The target is a thiol-disulfide isomerase/thioredoxin from Flavobacteriaceae.

Target sequence: MEISNSTAGEVVKIKETLVMQALENALSYSAYRDLVATHALDNTSTGHEQTEALSEYTQLNNARMRRLDKTLKSAEAITERFKNFSKRQTWLVLTESWCGDAAQSLPAIQKVAGLAPNIDFKIVLRDEHPKLMDAFLTNGSRSIPKLILFDEEQQKISADWGPRPSKATQMVQNYKAEHGSLTPEFKKDLQVWYTKDKGQNIFDDLAALIA

Starting nanobody sequence, numbered consecutively along the chain: QVQLVESGGGLVQAGDSLRLSCAASGRTRGILAAGWFRQALGKEREFVAVIQFIEGRTYYTDSVKGRFTISRDNAKNTVYLQMNSLKPEDTAVYYCARSRGYLGGLYYDEEEYDYWGQGTQVTVSS

The two are predicted to dock like this:
């Protein structure tokens, strides 16, 4: 059991300790974008596993994120909710450059977090934070992206979100129930769904987390 | 293929300064971090300092904070360790290392570094 800056007689939760440790070295969104672009140019990927497939996904994801950085727009109601958010939070995401769901979601997270002066958005790599990733499994798996909302006043995790927005999660669950696993063709269909949705389901989910 | 060459080690007295240099040659494109490790006689090699190339962030082991500074000269493809106020406890073989990873976490772990120099001896007498 790991103990850190706790007061006498108080037990500090492991998850909060792991989040605070990860934040010491976390990337800004712009630094993460530079990192992804560097890997795309070098025909590599983030993460410990290096394969041609992962480098190709990284190149595709760099292009996706560049486009989304320019084009995502939140509806007025979403914009107002984030501009009026008064609690101080740090939003920490675990990601890797090769993850298609992350390439779709992180620009949307940045878009709404950037509207909220009280939200600080930080990024870490899954493979460089194995204990943190294992503390935030999705159905037993190291699924990314994983967003963690950390309340600064309470020093507590208020929510987590991921790896997919709610509608995409339902699509995946339905497909697995019918076909047993995700095929390359379904993964392509999922990316098309993201493109048509234009981040709106992500915005709705995130607004619900701060309501 | 990346080759790392350290220089600048030697024998000094306590309180003195030394500057170690680590020049890299070969296929250096895609290297994103550089670090220094040291190994005292009879001890395990330990992390000293790292510089992350994307944002220029630096981290140090506690025993050298405020005394040692890691820096980078991009034009010369060289990383430096400026060691001030040296103590006998700093006596060690100093190794430079480079990584193709960003090293936002696990920067103290030797397995995260892809290329290593042969080491240079630093001896600090009382």

All structures and effects on binding described here are inferred by computation, not measured.

## Step 1: Leu103Glu

Once Leu103Glu is in the sequence, predicted affinity is lower. The mutation puts an acid in place of a hydrophobic side chain in CDR3. Neither version can be placed reliably on the target, so contacts cannot explain the loss. The starting sequence remains the working design.

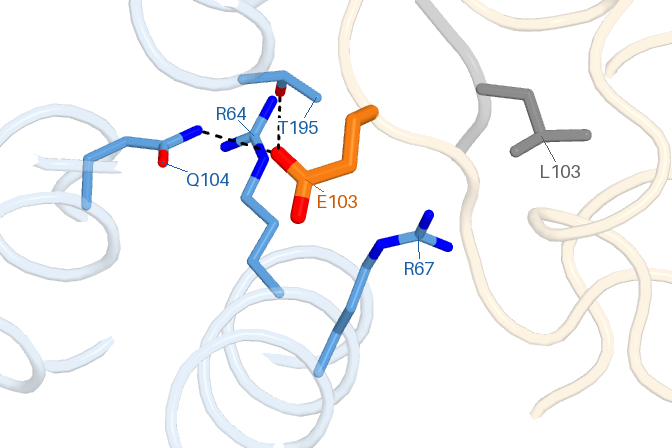
Leu103Glu (old side chain gray, new orange) with target Arg64, Arg67, Gln104 and Thr195 (blue), the old binder overlaid on the new pose. Only one of the repeated predictions is pictured each time, with dashes for its possible hydrogen bonds; the discussion ignores those that don't recur across predictions.

## Step 2: Glu112Asp

Swapping in Glu112Asp is expected to leave the nanobody a weaker binder. This CDR3 side chain keeps its charge but loses some reach. The binding mode is still uncertain, leaving the cause unknown, and Glu112 stays.

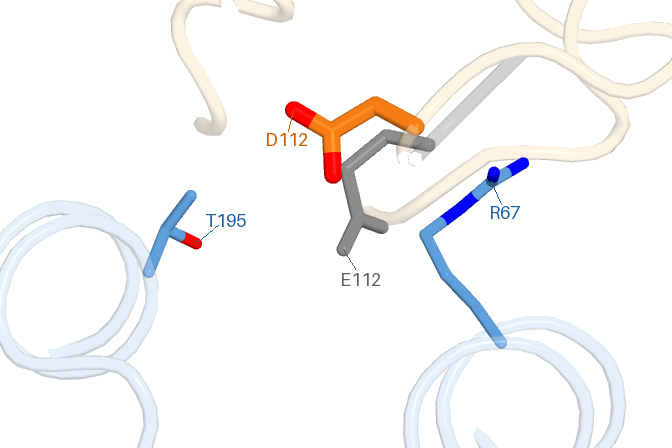
Glu112Asp with target Arg67 and Thr195, the old binder overlaid on the new pose.

## Step 3: Glu55Ser

Next to the working design, the Glu55Ser variant is predicted to bind worse. CDR2 trades a carboxylate for a short hydroxyl side chain, with no dependable model of what either touches. The mutation is dropped.

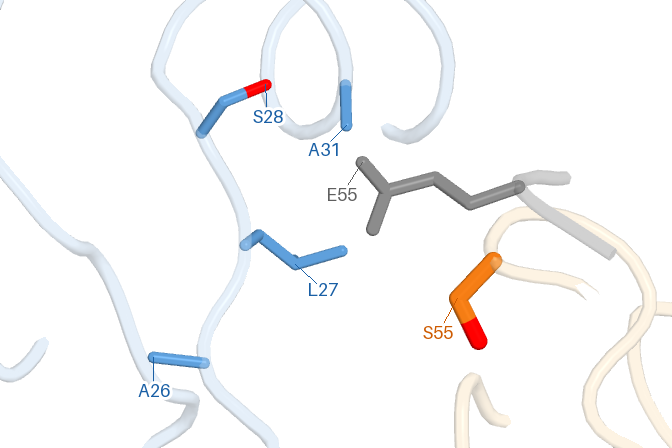
Glu55Ser with target Ala26, Leu27, Ser28 and Ala31.

## Step 4: Tyr102Gln

With Tyr102Gln, computed affinity falls. Losing the aromatic ring may cost CDR3 a packing surface, though both complexes are too uncertain to show this. Tyr102 is retained.

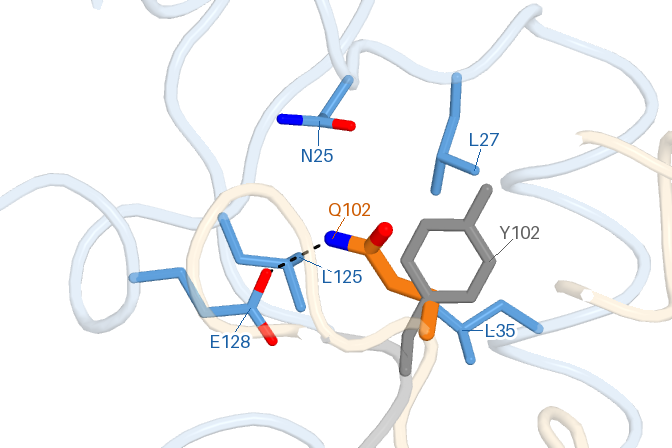
Tyr102Gln with target Asn25, Leu27, Leu35, Leu125 and Glu128.

## Step 5: Arg29Lys

Once Arg29Lys is in place, modelled affinity is lower. CDR1 keeps its positive charge but gives up arginine's broad hydrogen-bonding group. Placement on the target remains unresolved, and the mutation is discarded.

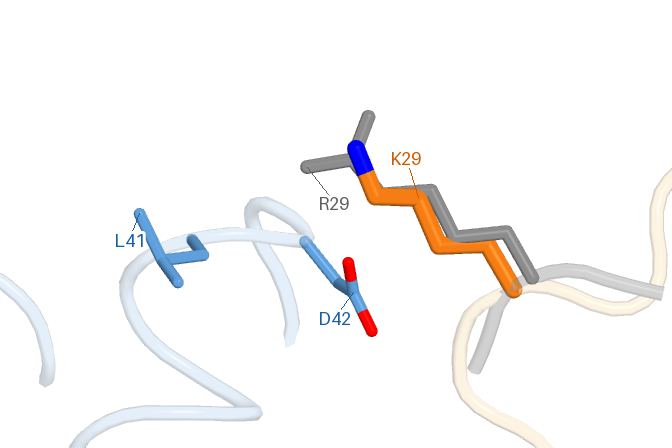
Arg29Lys with target Leu41 and Asp42.

## Step 6: Gly101Gln

Swapping in Gly101Gln is predicted to make a far stronger binder, and the complex now has a well-defined pose. Where glycine offers no side chain, the new CDR3 glutamine hydrogen-bonds to the backbone of target Ser45 and Gly47 and rests against Thr46. Its amide suits the exposed peptide groups of this loop and plausibly anchors the nanobody. This variant becomes the working design.

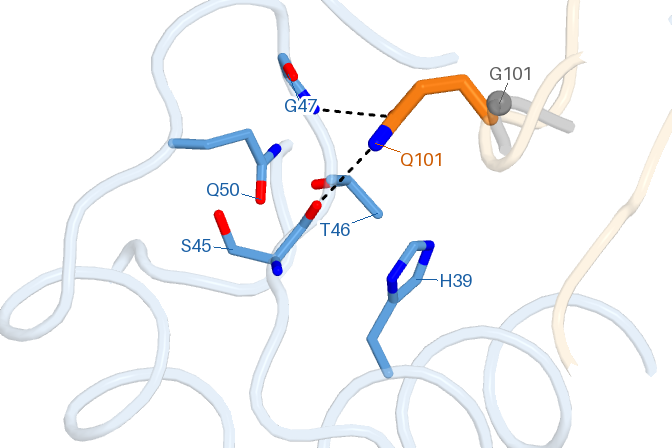
Gly101Gln with target His39, Ser45, Thr46, Gly47 and Gln50.

## Step 7: Leu106Phe

Compared with the working design, the Leu106Phe variant is expected to bind far worse. Leu106 in CDR3 lies against target Glu128 and Pro130, and its backbone hydrogen-bonds to Glu128. With phenylalanine, the pose becomes uncertain again, suggesting that the rigid ring fits poorly against this helical patch. Leu106 stays.

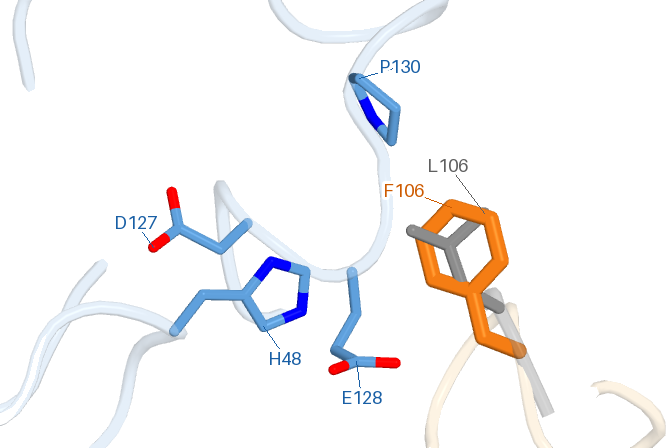
Leu106Phe with target His48, Asp127, Glu128 and Pro130.

## Step 8: Arg57Tyr/Leu103Phe

With Arg57Tyr/Leu103Phe, predicted affinity falls steeply. Beforehand, Arg57 in CDR2 sits near the similarly charged target Lys122, while the binder's Leu103 grazes target Asn25 and Glu128. The variant adopts a different pose, with Tyr57 against target Lys188 and Phe103 just reaching target Arg67 and Thr195. Any relief of charge repulsion seems outweighed by losing the original fit. This step cannot apportion the loss between the mutations, and neither is kept.

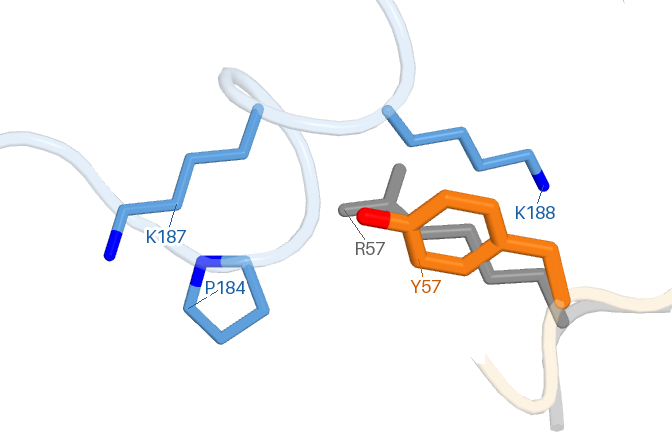
Arg57Tyr with target Pro184, Lys187 and Lys188, the old binder overlaid on the new pose.

## Step 9: Glu112Arg

Once Glu112Arg is in the sequence, computed affinity is about the same. The binder's Glu112 leans on target His48 and hydrogen-bonds to it, but lies near another acid, target Glu128. Arginine still rests on His48 and makes a salt bridge with Glu128, at the cost of the hydrogen bond. Gain and loss may cancel, and the working design keeps Glu112.

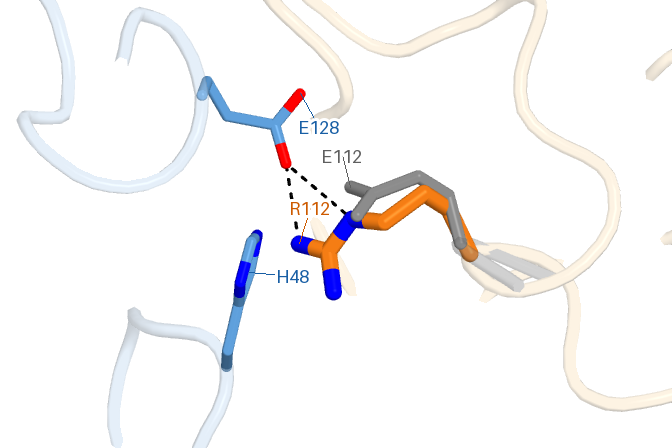
Glu112Arg with target His48 and Glu128.

## Step 10: Arg29Lys

Swapping in Arg29Lys, now alongside Gln101, is predicted to leave a roughly equally good binder. Arg29 lies against target Asp42 and forms a salt bridge with it, whereas lysine only brushes it. That pairing therefore seems to contribute little here. The predicted loss from the same mutation in step 5 shows how an effect can depend on the surrounding sequence. Arg29 remains.

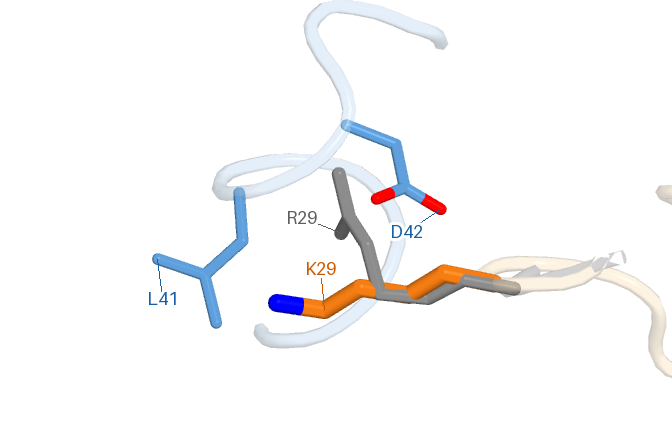
Arg29Lys with target Leu41 and Asp42.

## Step 11: Tyr59Arg

Next to the working design, the Tyr59Arg variant is predicted to bind better. Either residue at this CDR2 position hydrogen-bonds to target Asn25 and the backbone of Glu24, but arginine moves the close packing from Asn25 to Glu24. A positive charge beside that acidic helix residue may help, although no salt bridge appears. Arg59 joins the working design.

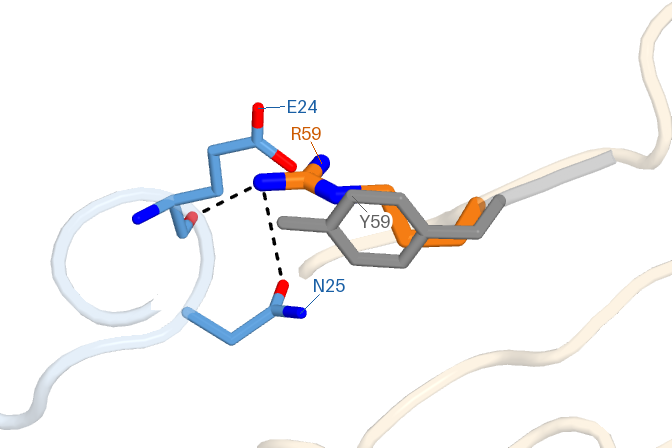
Tyr59Arg with target Glu24 and Asn25.

## Step 12: Leu103Phe

With Leu103Phe alone, modelled affinity drops sharply. Leu103 only skims target Glu128, and phenylalanine finds no lasting partner. Yet the pose shifts: the binder's Ile54 leaves target Leu35, while Arg57 and Arg59 lose their hydrogen bonds to the target's Glu24 backbone. Leucine may therefore support a CDR3 shape that lets CDR2 seat properly, which would also fit steps 1 and 8. Leu103 is retained.

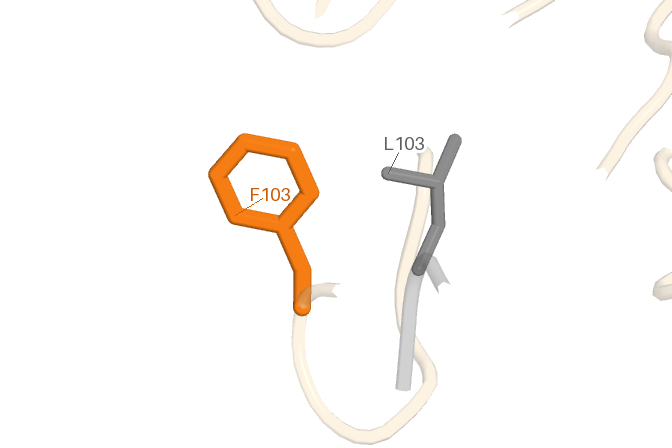
Leu103Phe, the old binder overlaid on the new pose, with no target residue near enough to draw.

## Step 13: Asp109Lys/Asp114Asn

Once Asp109Lys/Asp114Asn is in the sequence, predicted affinity is higher. Neither CDR3 position consistently touches the target before or after, so contacts do not explain the gain. A less negative loop might sit more comfortably near target Asp127 and Glu128, or hold its shape better. Both mutations are carried forward, with their separate contributions unknown.

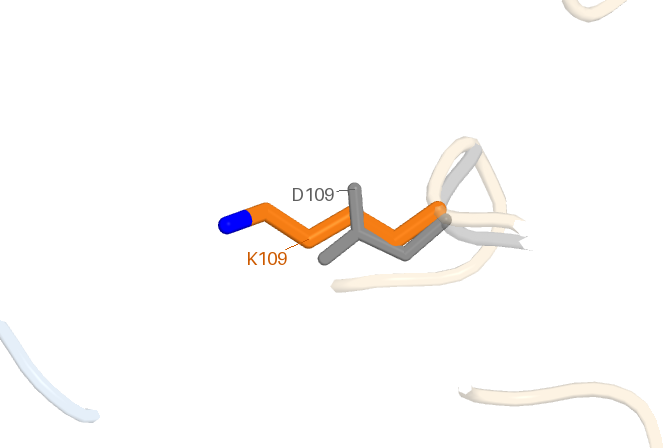
Asp109Lys, with no target residue near enough to draw.

## Step 14: Arg59Tyr/Gln101Leu

Swapping in Arg59Tyr/Gln101Leu is expected to leave a much weaker binder. Tyr59 hydrogen-bonds to target Asn25 and nestles against it, but lacks arginine's bond to the Glu24 backbone. Leu101 has no side-chain amide to bond with the backbone of target Ser45 and Gly47, and makes only glancing contact with Gly47, His48 and Glu128. Both mutations remove residues favored in earlier steps, so both may contribute. Neither is kept.

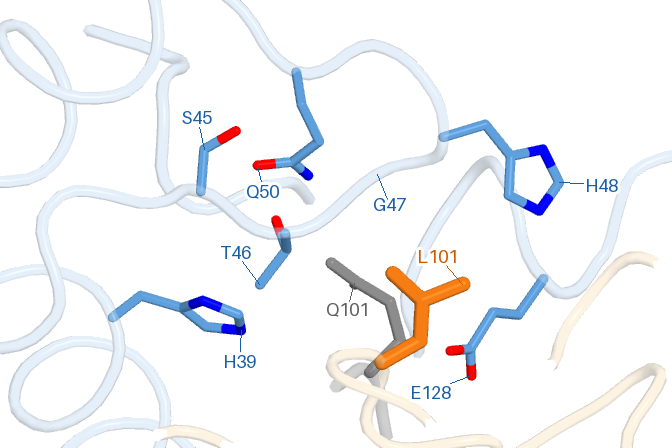
Gln101Leu with target Ser45, Thr46, Gly47, His48 and Glu128 among the residues drawn.

## Step 15: Arg29Phe/Gly105Leu

Beside the working design, the Arg29Phe/Gly105Leu variant is predicted to bind about equally well. Phe29 exchanges the salt bridge to target Asp42 for packing against Thr38, Leu41 and Asp42. Leu105 in CDR3 keeps a backbone hydrogen bond to target Glu128 and adds contact with Gln21 and His129.

Elsewhere, the binder's Arg27 gains a salt bridge to target Asp42 and a hydrogen bond to its backbone, Ile54 meets target Ala31, and Arg57 moves clear of target Lys122. However, backbone hydrogen bonds from Gly104 to target Asn25 and from Leu106 to target Glu128 disappear. These changes seem to balance, and neither mutation is adopted.

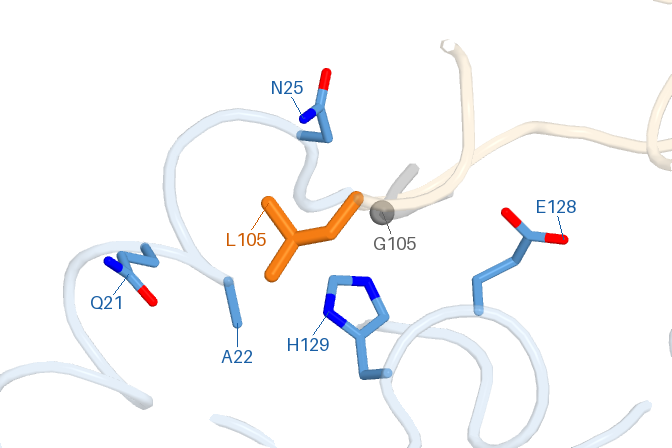
Gly105Leu with target Gln21, Ala22, Asn25, Glu128 and His129.

## The resulting design

The best design overall is that of step 13, carrying Tyr59Arg/Gly101Gln/Asp109Lys/Asp114Asn. It has a confidently modelled interface and is predicted to bind far better than the starting nanobody.

Final sequence: QVQLVESGGGLVQAGDSLRLSCAASGRTRGILAAGWFRQALGKEREFVAVIQFIEGRTRYTDSVKGRFTISRDNAKNTVYLQMNSLKPEDTAVYYCARSRQYLGGLYYKEEEYNYWGQGTQVTVSS

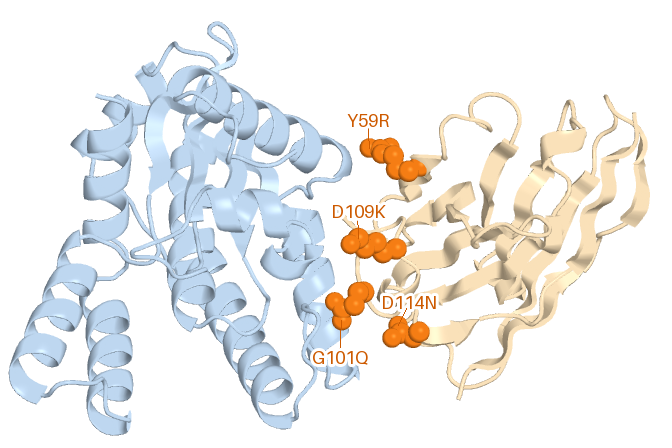
The whole final complex, with the target pale blue, the binder pale orange and side chains that differ from the start as orange spheres.

## What this target wants

The predictions favor polar side chains that reach the target's backbone. The clearest case is Gln101 in CDR3, which engages the target's Ser45 to Gly47 loop. In CDR2, arginine is preferred to tyrosine at position 59, beside target Glu24 and Asn25. Arg57 bonds to the backbone of target Glu24 and Ala26, and Glu55 bonds to target Ser28.

Hydrophobic contact comes from the binder's Ile54 on target Leu35, Tyr102 on target Leu27 and Leu35, and Leu106 on target Pro130. The binder's backbone from Gly104 to Leu106 holds target Glu128. With the pose established, binder position 29 tolerates lysine and position 112 tolerates arginine, while Lys109 and Asn114 are favored as a pair.

The predictions argue against phenylalanine at binder positions 103 or 106, glutamate at 103, and giving up Arg59 and Gln101 together. They also favor caution with lightly contacting loop residues such as Leu103, whose replacement can move the whole nanobody.